# Interface substitutions in a minibinder against a Nocardia DUF397 protein

## The starting interface

The starting design is an 89-residue minibinder that uses two helices and three strands to contact a DUF397 domain-containing protein from Nocardia.

Target sequence: MATTARRQGPDSGWFTSSFSNNGNQCVEVRITDEQVYVRDSKFQATPETPHPTIAVPTTLWTTFLHCLLLGSPHPTVSAHVTPDGSATLRHAGTTLEFTAEEWTAFVAGVRENEFAVVG

Starting binder sequence: SYELSKKLLKLIDEAVENVRKFVEDEEFLERVKRVLERILKKIANGEKEQRVGVNSKKGTMLEIDIERKSKDGIDIEIVIDIYRYPKNQ

In silico complex, binder last:
């Protein structure tokens, strides 16, 4: 058993909620200085079909997360949640669909500040 | 088992102390500890790898990668990448 901590930067890799129960069915997030990227881990990309990715400016992402926690719609980043808890996330013409399990884990991570942009 | 649980708790303590070398924010370190506990439970119960973020409002962004290296769950590695942090570290 081993552990290490190290400086990296400035951009994260793709990571998921610590509340996810299935590593192959997750909301995946990547954070950079200017953009936050969201994709669906269950999507199987090919050279002909690249991985659909929502890109959200960091300032809009921060306000979107606040809106999520308040239960309020965000003016430009749309998250439509059905009664069963599944969700459709849309921004700038790109749409991602998440199951109830995926979305619930994502929101739990948001509550625990796992996806916040620092600064 | 009891012996595995003791080793995992010791591993968590070591990981938190490694982060403390970069960030002296006790509230943040407690959140890192809670995240490590949650993920290690999943790894011990069958997950091979988890990669998660922990972020603070004070300018620290972590990515935690936990991977089981053996089939019996005894050999676990924790790598913590620190992306954004106060410059005085």
């Amino acid at each position: 058993m081993a552990t290490t901590a190290r400086r990296q930067g400035p951009d994260s890799g793709w990571f998921t909620s610590s509340f996810s129960n299935n590593g192959n069915q997750c909301v995946e997030v990547r954070i950079t200085d200017e953009q936050v990227y969201v994709r669906d881990s269950k999507f199987q990309a090919t050279p002909e079909t690249p991985h659909p990715t929502i890109a959200v400016p960091t300032t809009l992402w921060t306000t979107f997360l606040h809106c999520l926690l308040l239960g309020s719609p965000h003016p430009t980043v749309s998250a439509h949640v059905t009664p069963d808890g599944s969700a459709t996330l849309r921004h700038a013409g790109t749409t991602l669909e998440f199951t109830a399990e995926e979305w619930t884990a994502f929101v739990a991570g948001v509550r625990e500040n796992e996806f916040a942009v620092v600064g | 088992s009891y012996e595995l649980s003791k080793k995992l708790l010791k591993l968590i303590d070591e990981a938190v102390e490694n982060v403390r070398k970069f960030v002296e924010d006790e509230e943040f370190l407690e959140r890192v500890k809670r995240v490590l506990e949650r993920i290690l439970k999943k790894i011990a119960n069958g997950e091979k790898e988890q990669r998660v973020g922990v972020n603070s409002k004070k300018g620290t962004m972590l990515e935690i990668d936990i991977e089981r290296k053996s089939k019996d769950g005894i050999d676990i590695e924790i790598v913590i990448d620190i992306y954004r942090y106060p410059k005085n570290q």

All structures and binding effects described here are inferred by computation, and none is measured.

Binder strand 3 pairs with the target's N-terminal segment through backbone hydrogen bonds from I76, I78, I80 and I82, with helix 1 alongside. Strand 1 and helix 2 meet the loop spanning target F15 to S20, strand 2 touches target G13, and binder N55 reaches the target's C-terminal loop. Each design is compared with the parent sequence, the best one up to that point. Residues belong to the binder unless labelled as the target's.

## Helix 1 and the loop around target F15

The first design combines N18L and R51Y. In helix 1, N18 hydrogen-bonds to the backbone of target T3, while R51 in strand 1 lies against target F15 and pairs with the backbone of target T16. The design ranks far worse. No reliable binding pose emerges, so contacts cannot show which substitution is responsible.

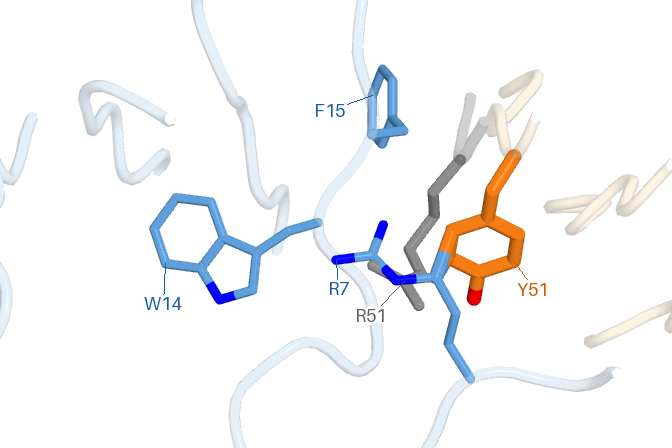
R51Y near target R7, W14 and F15, with the old side chain in gray, the new one in orange and target residues in blue. Throughout, dashed lines are the polar contacts of just the one model drawn; some don't hold up in repeat predictions, and the text doesn't count them.

E63I replaces a strand 2 glutamate that touches target G13 and hydrogen-bonds to its backbone. The modelled interface improves greatly, and E63I enters the parent sequence. Isoleucine rests against target S12 and F15, while R51 and Y83 gain hydrogen bonds to the backbone of target S12 and D11, respectively. A nonpolar side chain probably suits the neighboring phenyl ring better than a carboxylate, which is costly to remove from water. The gain comes despite losses elsewhere, including the salt bridge from R38 to target E114.

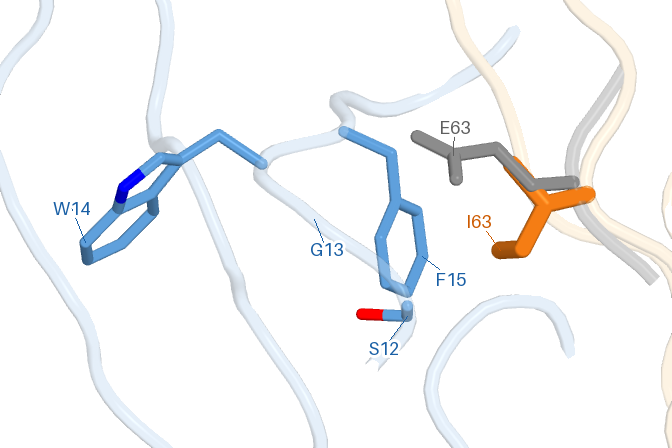
E63I beside target S12, G13, W14 and F15.

F22V shrinks a helix 1 residue that lies against target A5 and R7. The ranking is essentially unchanged, and the parent sequence stays. Valine makes no lasting target contact, suggesting that the ring's contacts contribute little.

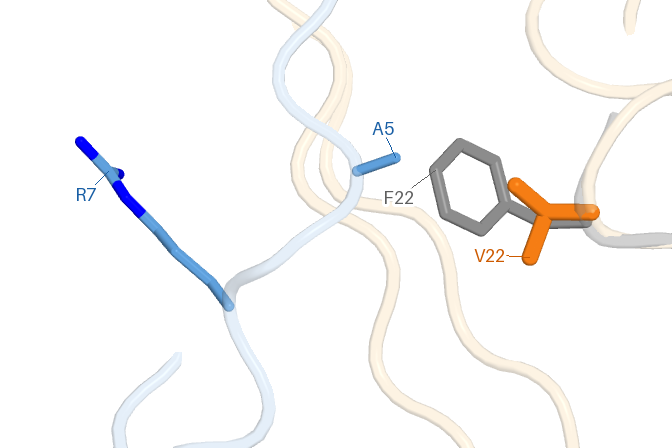
F22V with target A5 and R7.

F22I removes the same ring, this time with D75Y, which replaces a loop aspartate hydrogen-bonded to the backbone of target M1. Again the design ranks about level and is not retained. Neither new residue holds a contact with the target, so both original interactions appear dispensable.

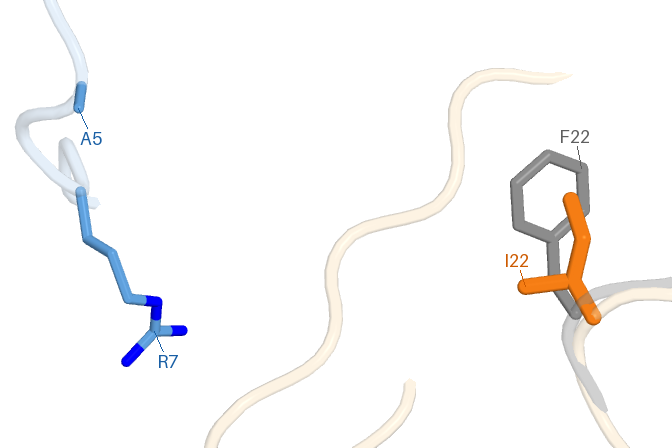
F22I with target A5 and R7.

The next design pairs R51K with I82V. Besides its contacts with target F15 and T16, R51 now hydrogen-bonds to the backbone of target S12 and W14; I82 pairs with target R6 and Q8. The modelled interface holds steady, leaving the parent sequence in place. Lysine loses the bonds to target S12 and W14 but keeps the other contacts, and valine preserves the strand pairing, as expected for an interaction between backbones.

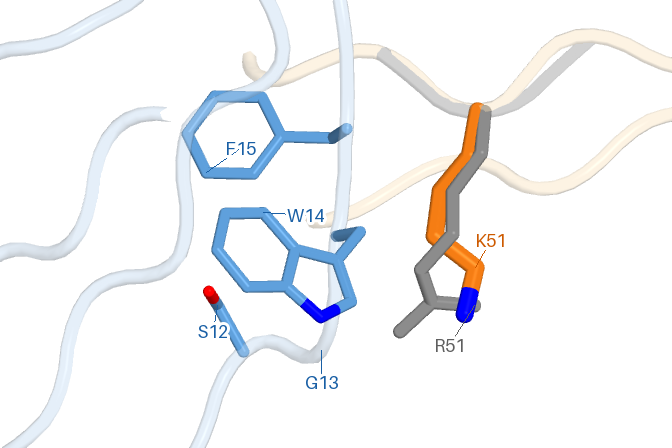
R51K beside target S12, G13, W14 and F15.

## The helices, strand 1 and the target's serine-rich loop

L8Y and R38L alter one residue in each helix. L8 touches target M1, while R38 hydrogen-bonds to target S18 and lies against both it and target F19. The modelled interface deteriorates sharply. Tyrosine still reaches target M1, but leucine keeps only a packing contact with target S18. Losing arginine's reach and polar tip is a plausible cause, although L8Y may contribute.

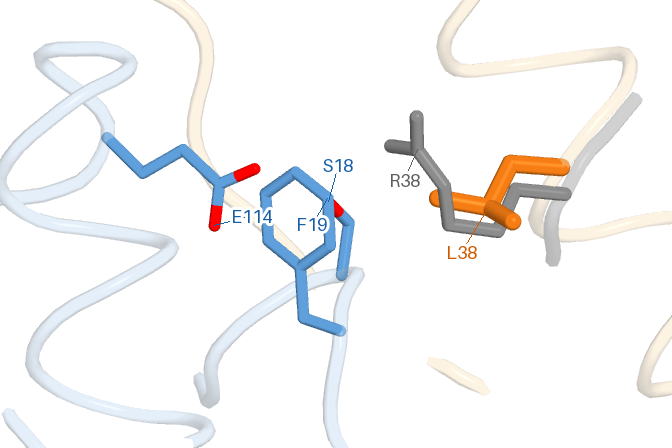
R38L with target S18, F19 and E114.

K7Y and K42Y replace a helix 1 lysine touching target M1 and a helix 2 lysine hydrogen-bonded to the backbone of target S18 and S20. This design ranks worse. Y42 lies against target S20 and N21 without those bonds, Y7 loses steady contact, and L8 and L11 also shed contacts. Either the missing bonds or a looser helix 1 could account for the decline.

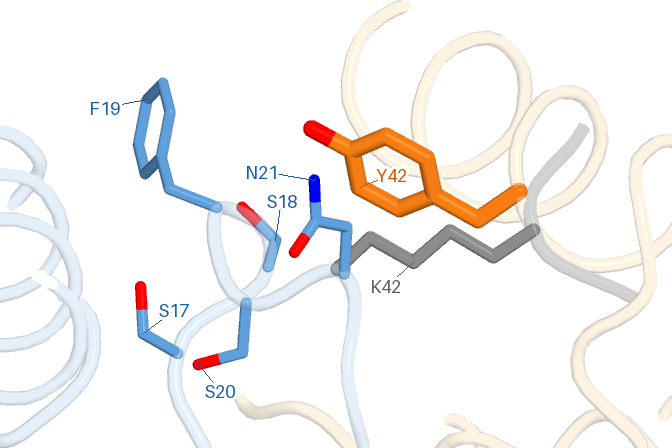
K42Y along the target loop from S17 to N21.

E14I changes a helix 1 residue touching target T3, and R51A truncates the arginine that reaches target S12, W14 and F15. Together they rank far worse. Isoleucine still touches target T3, and alanine retains contacts with target F15 and T16. The lost bonds to target S12 and W14 are an incomplete explanation, because lysine also lacks them. Side-chain length at position 51 may matter, or E14I may carry its own cost.

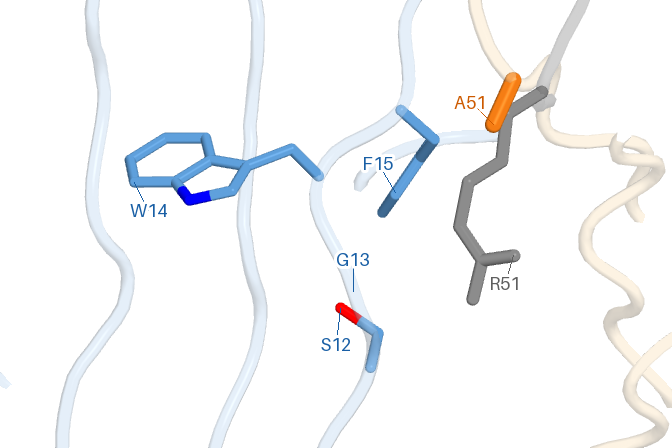
R51A beside target S12, G13, W14 and F15.

R51K returns with V52I, which enlarges a strand 1 valine resting against target S18. The modelled interface deteriorates. Lysine behaves as before, and isoleucine still meets target S18. Since R51K is tolerated alongside I82V, the extra bulk at position 52 is the likelier cause, though the contacts show no clear defect there.

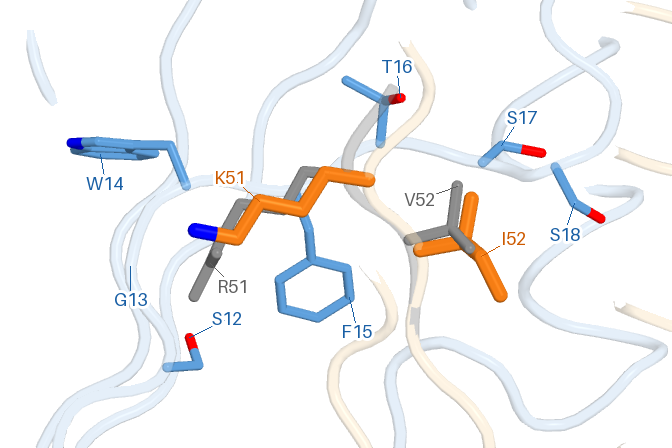
R51K and V52I along the target loop from S12 to S18.

## Strand 3 and the target's termini and loops

K7E reverses a charge next to target M1, and V79F enlarges a strand 3 residue that only grazes target T4 and R6. The ranking hardly moves, and neither is kept. Glutamate still touches target M1 and phenylalanine merely brushes target T4, which suggests that both sites are permissive.

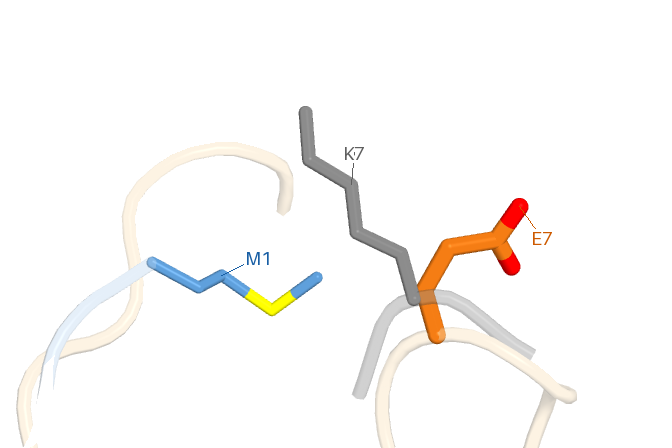
K7E next to target M1.

R38L, which removes the arginine contacting target S18 and F19, is next combined with T60Y, at a strand 2 position in marginal contact with target V118. The design falls far below the parent sequence. Y60 remains marginal, while leucine makes no hydrogen bond and scarcely reaches target S18. A similar decline with two different partners points toward R38L, without isolating it.

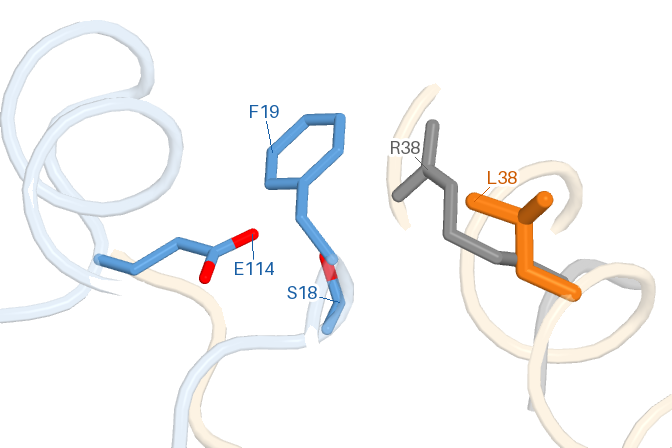
R38L near target S18, F19 and E114.

R38N puts a short polar residue at the same site, and Y83H replaces a strand 3 tyrosine that lies along target Q8 to D11 and bonds to the backbone of the latter. A large deterioration follows. Asparagine only skims target S18, while histidine touches target Q8 and S12 and bonds to the backbone of target G9. Polarity without length may be insufficient at position 38, but the rearrangement at position 83 could also be costly.

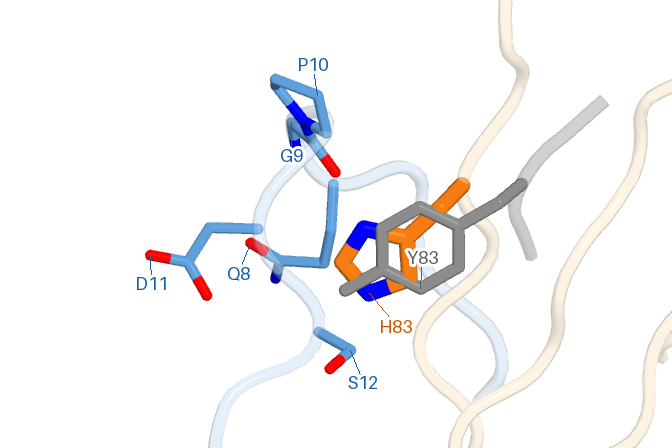
Y83H with the target segment from Q8 to S12.

Q50R changes a strand 1 glutamine that lightly contacts target T16 and G23, and P86K changes a loop proline with no persistent target contact. The design ranks better, and both substitutions join the parent sequence. Arginine hydrogen-bonds to the backbone of target S20 and lies against target S20 and G23, whereas lysine just grazes target G119. The longer hydrogen-bond donor at position 50 offers a plausible explanation, although the two effects are not separated.

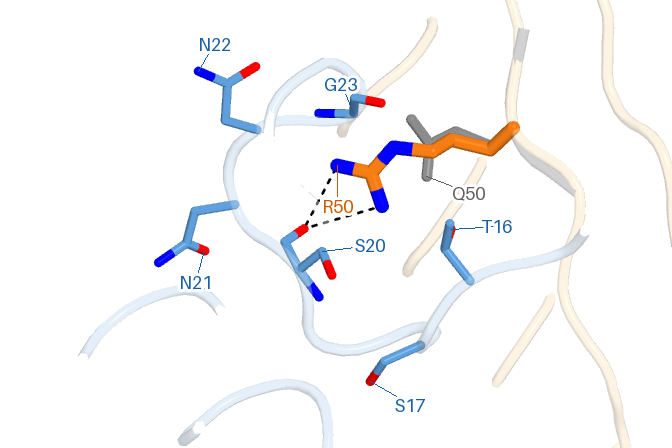
Q50R with target T16, S17 and S20 to G23.

E77Y replaces a strand 3 glutamate that scarcely meets target A2. The modelled interface is about as good as before, and the parent sequence is unchanged. Tyrosine makes fuller contact with target A2, but added packing near this terminus seems to count for little.

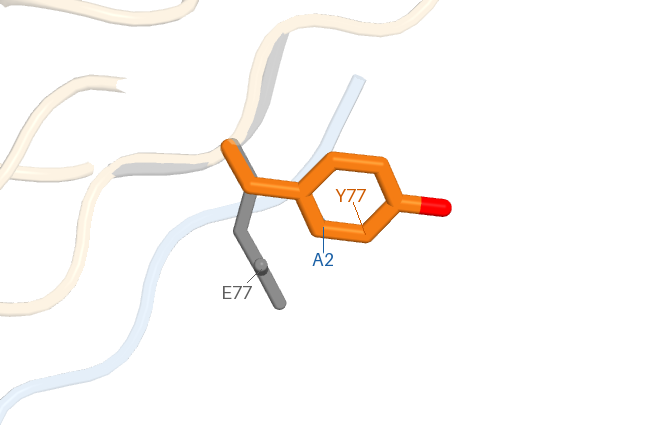
E77Y next to target A2.

## Contacts with target T3, F15 and the C-terminal loop

N18E replaces the asparagine bonded to the backbone of target T3, while I63E restores glutamate where isoleucine meets target S12 and F15. The result ranks far worse. E18 touches target T3 without the bond, and E63 returns to target G13, giving up the isoleucine's contacts. This agrees with the isolated effect of E63I and supports a nonpolar preference there, though N18E may add to the loss.

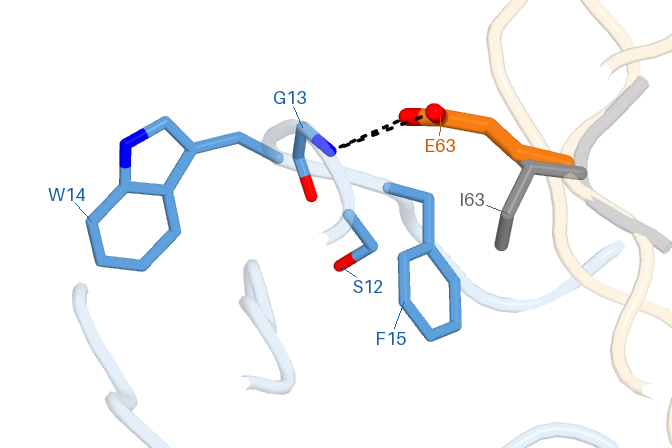
I63E beside target S12, G13, W14 and F15.

V54L and N55S alter adjacent strand 1 residues. V54 has no stable target contact, while N55 hydrogen-bonds to the backbone of target N113 and E114 and touches target V118. The modelled interface improves, and both are carried forward. Leucine lightly contacts target E112 to E114. Serine pairs backbone to backbone with target N113, and also touches target A116 and bonds to its backbone. The smaller residue may let the main chains approach more closely, although leucine could share the credit.

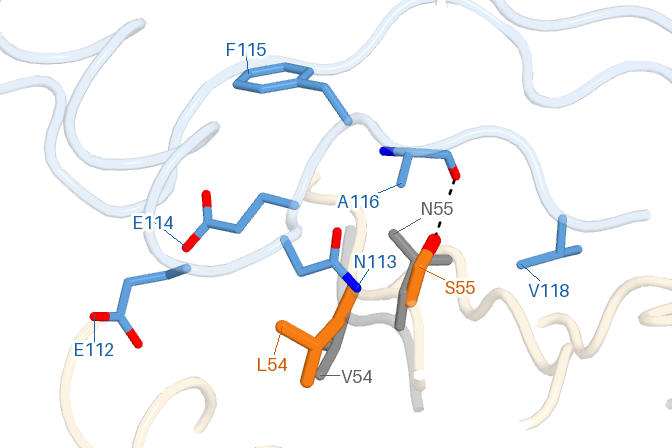
V54L and N55S with target E112 to A116 and V118.

## The assembled interface

The best design carries Q50R, V54L, N55S, E63I and P86K. It ranks far better than the starting design, and its interface is predicted with confidence.

Final binder sequence: SYELSKKLLKLIDEAVENVRKFVEDEEFLERVKRVLERILKKIANGEKERRVGLSSKKGTMLIIDIERKSKDGIDIEIVIDIYRYKKNQ

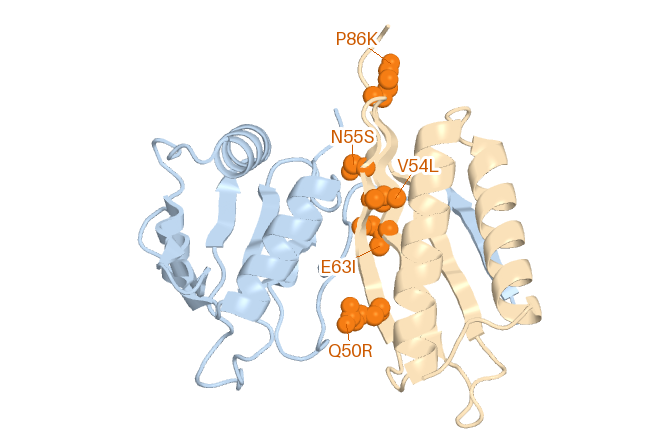
The final complex, with the target in pale blue, the binder in pale orange and side chains that differ from the start as orange spheres.

The predictions favor a binder that engages the target's loop from D11 to S20 and its C-terminal segment from E112 to V118. The clearest preference is for a nonpolar residue, isoleucine, at position 63 against target F15. Paired substitutions suggest long hydrogen-bond donors facing target S18 and S20 (R38, K42 and R50), arginine or lysine at 51, valine at 52, tyrosine at 83, and leucine at 54 together with serine at 55.

The predictions disfavor glutamate at 63 and, less certainly, shorter side chains at 38, alanine or tyrosine at 51, tyrosine at 42 and added bulk at 52. The side-chain changes tried at 22, 75, 77, 79 and 82, along the target's N-terminal segment, make little difference to predicted binding.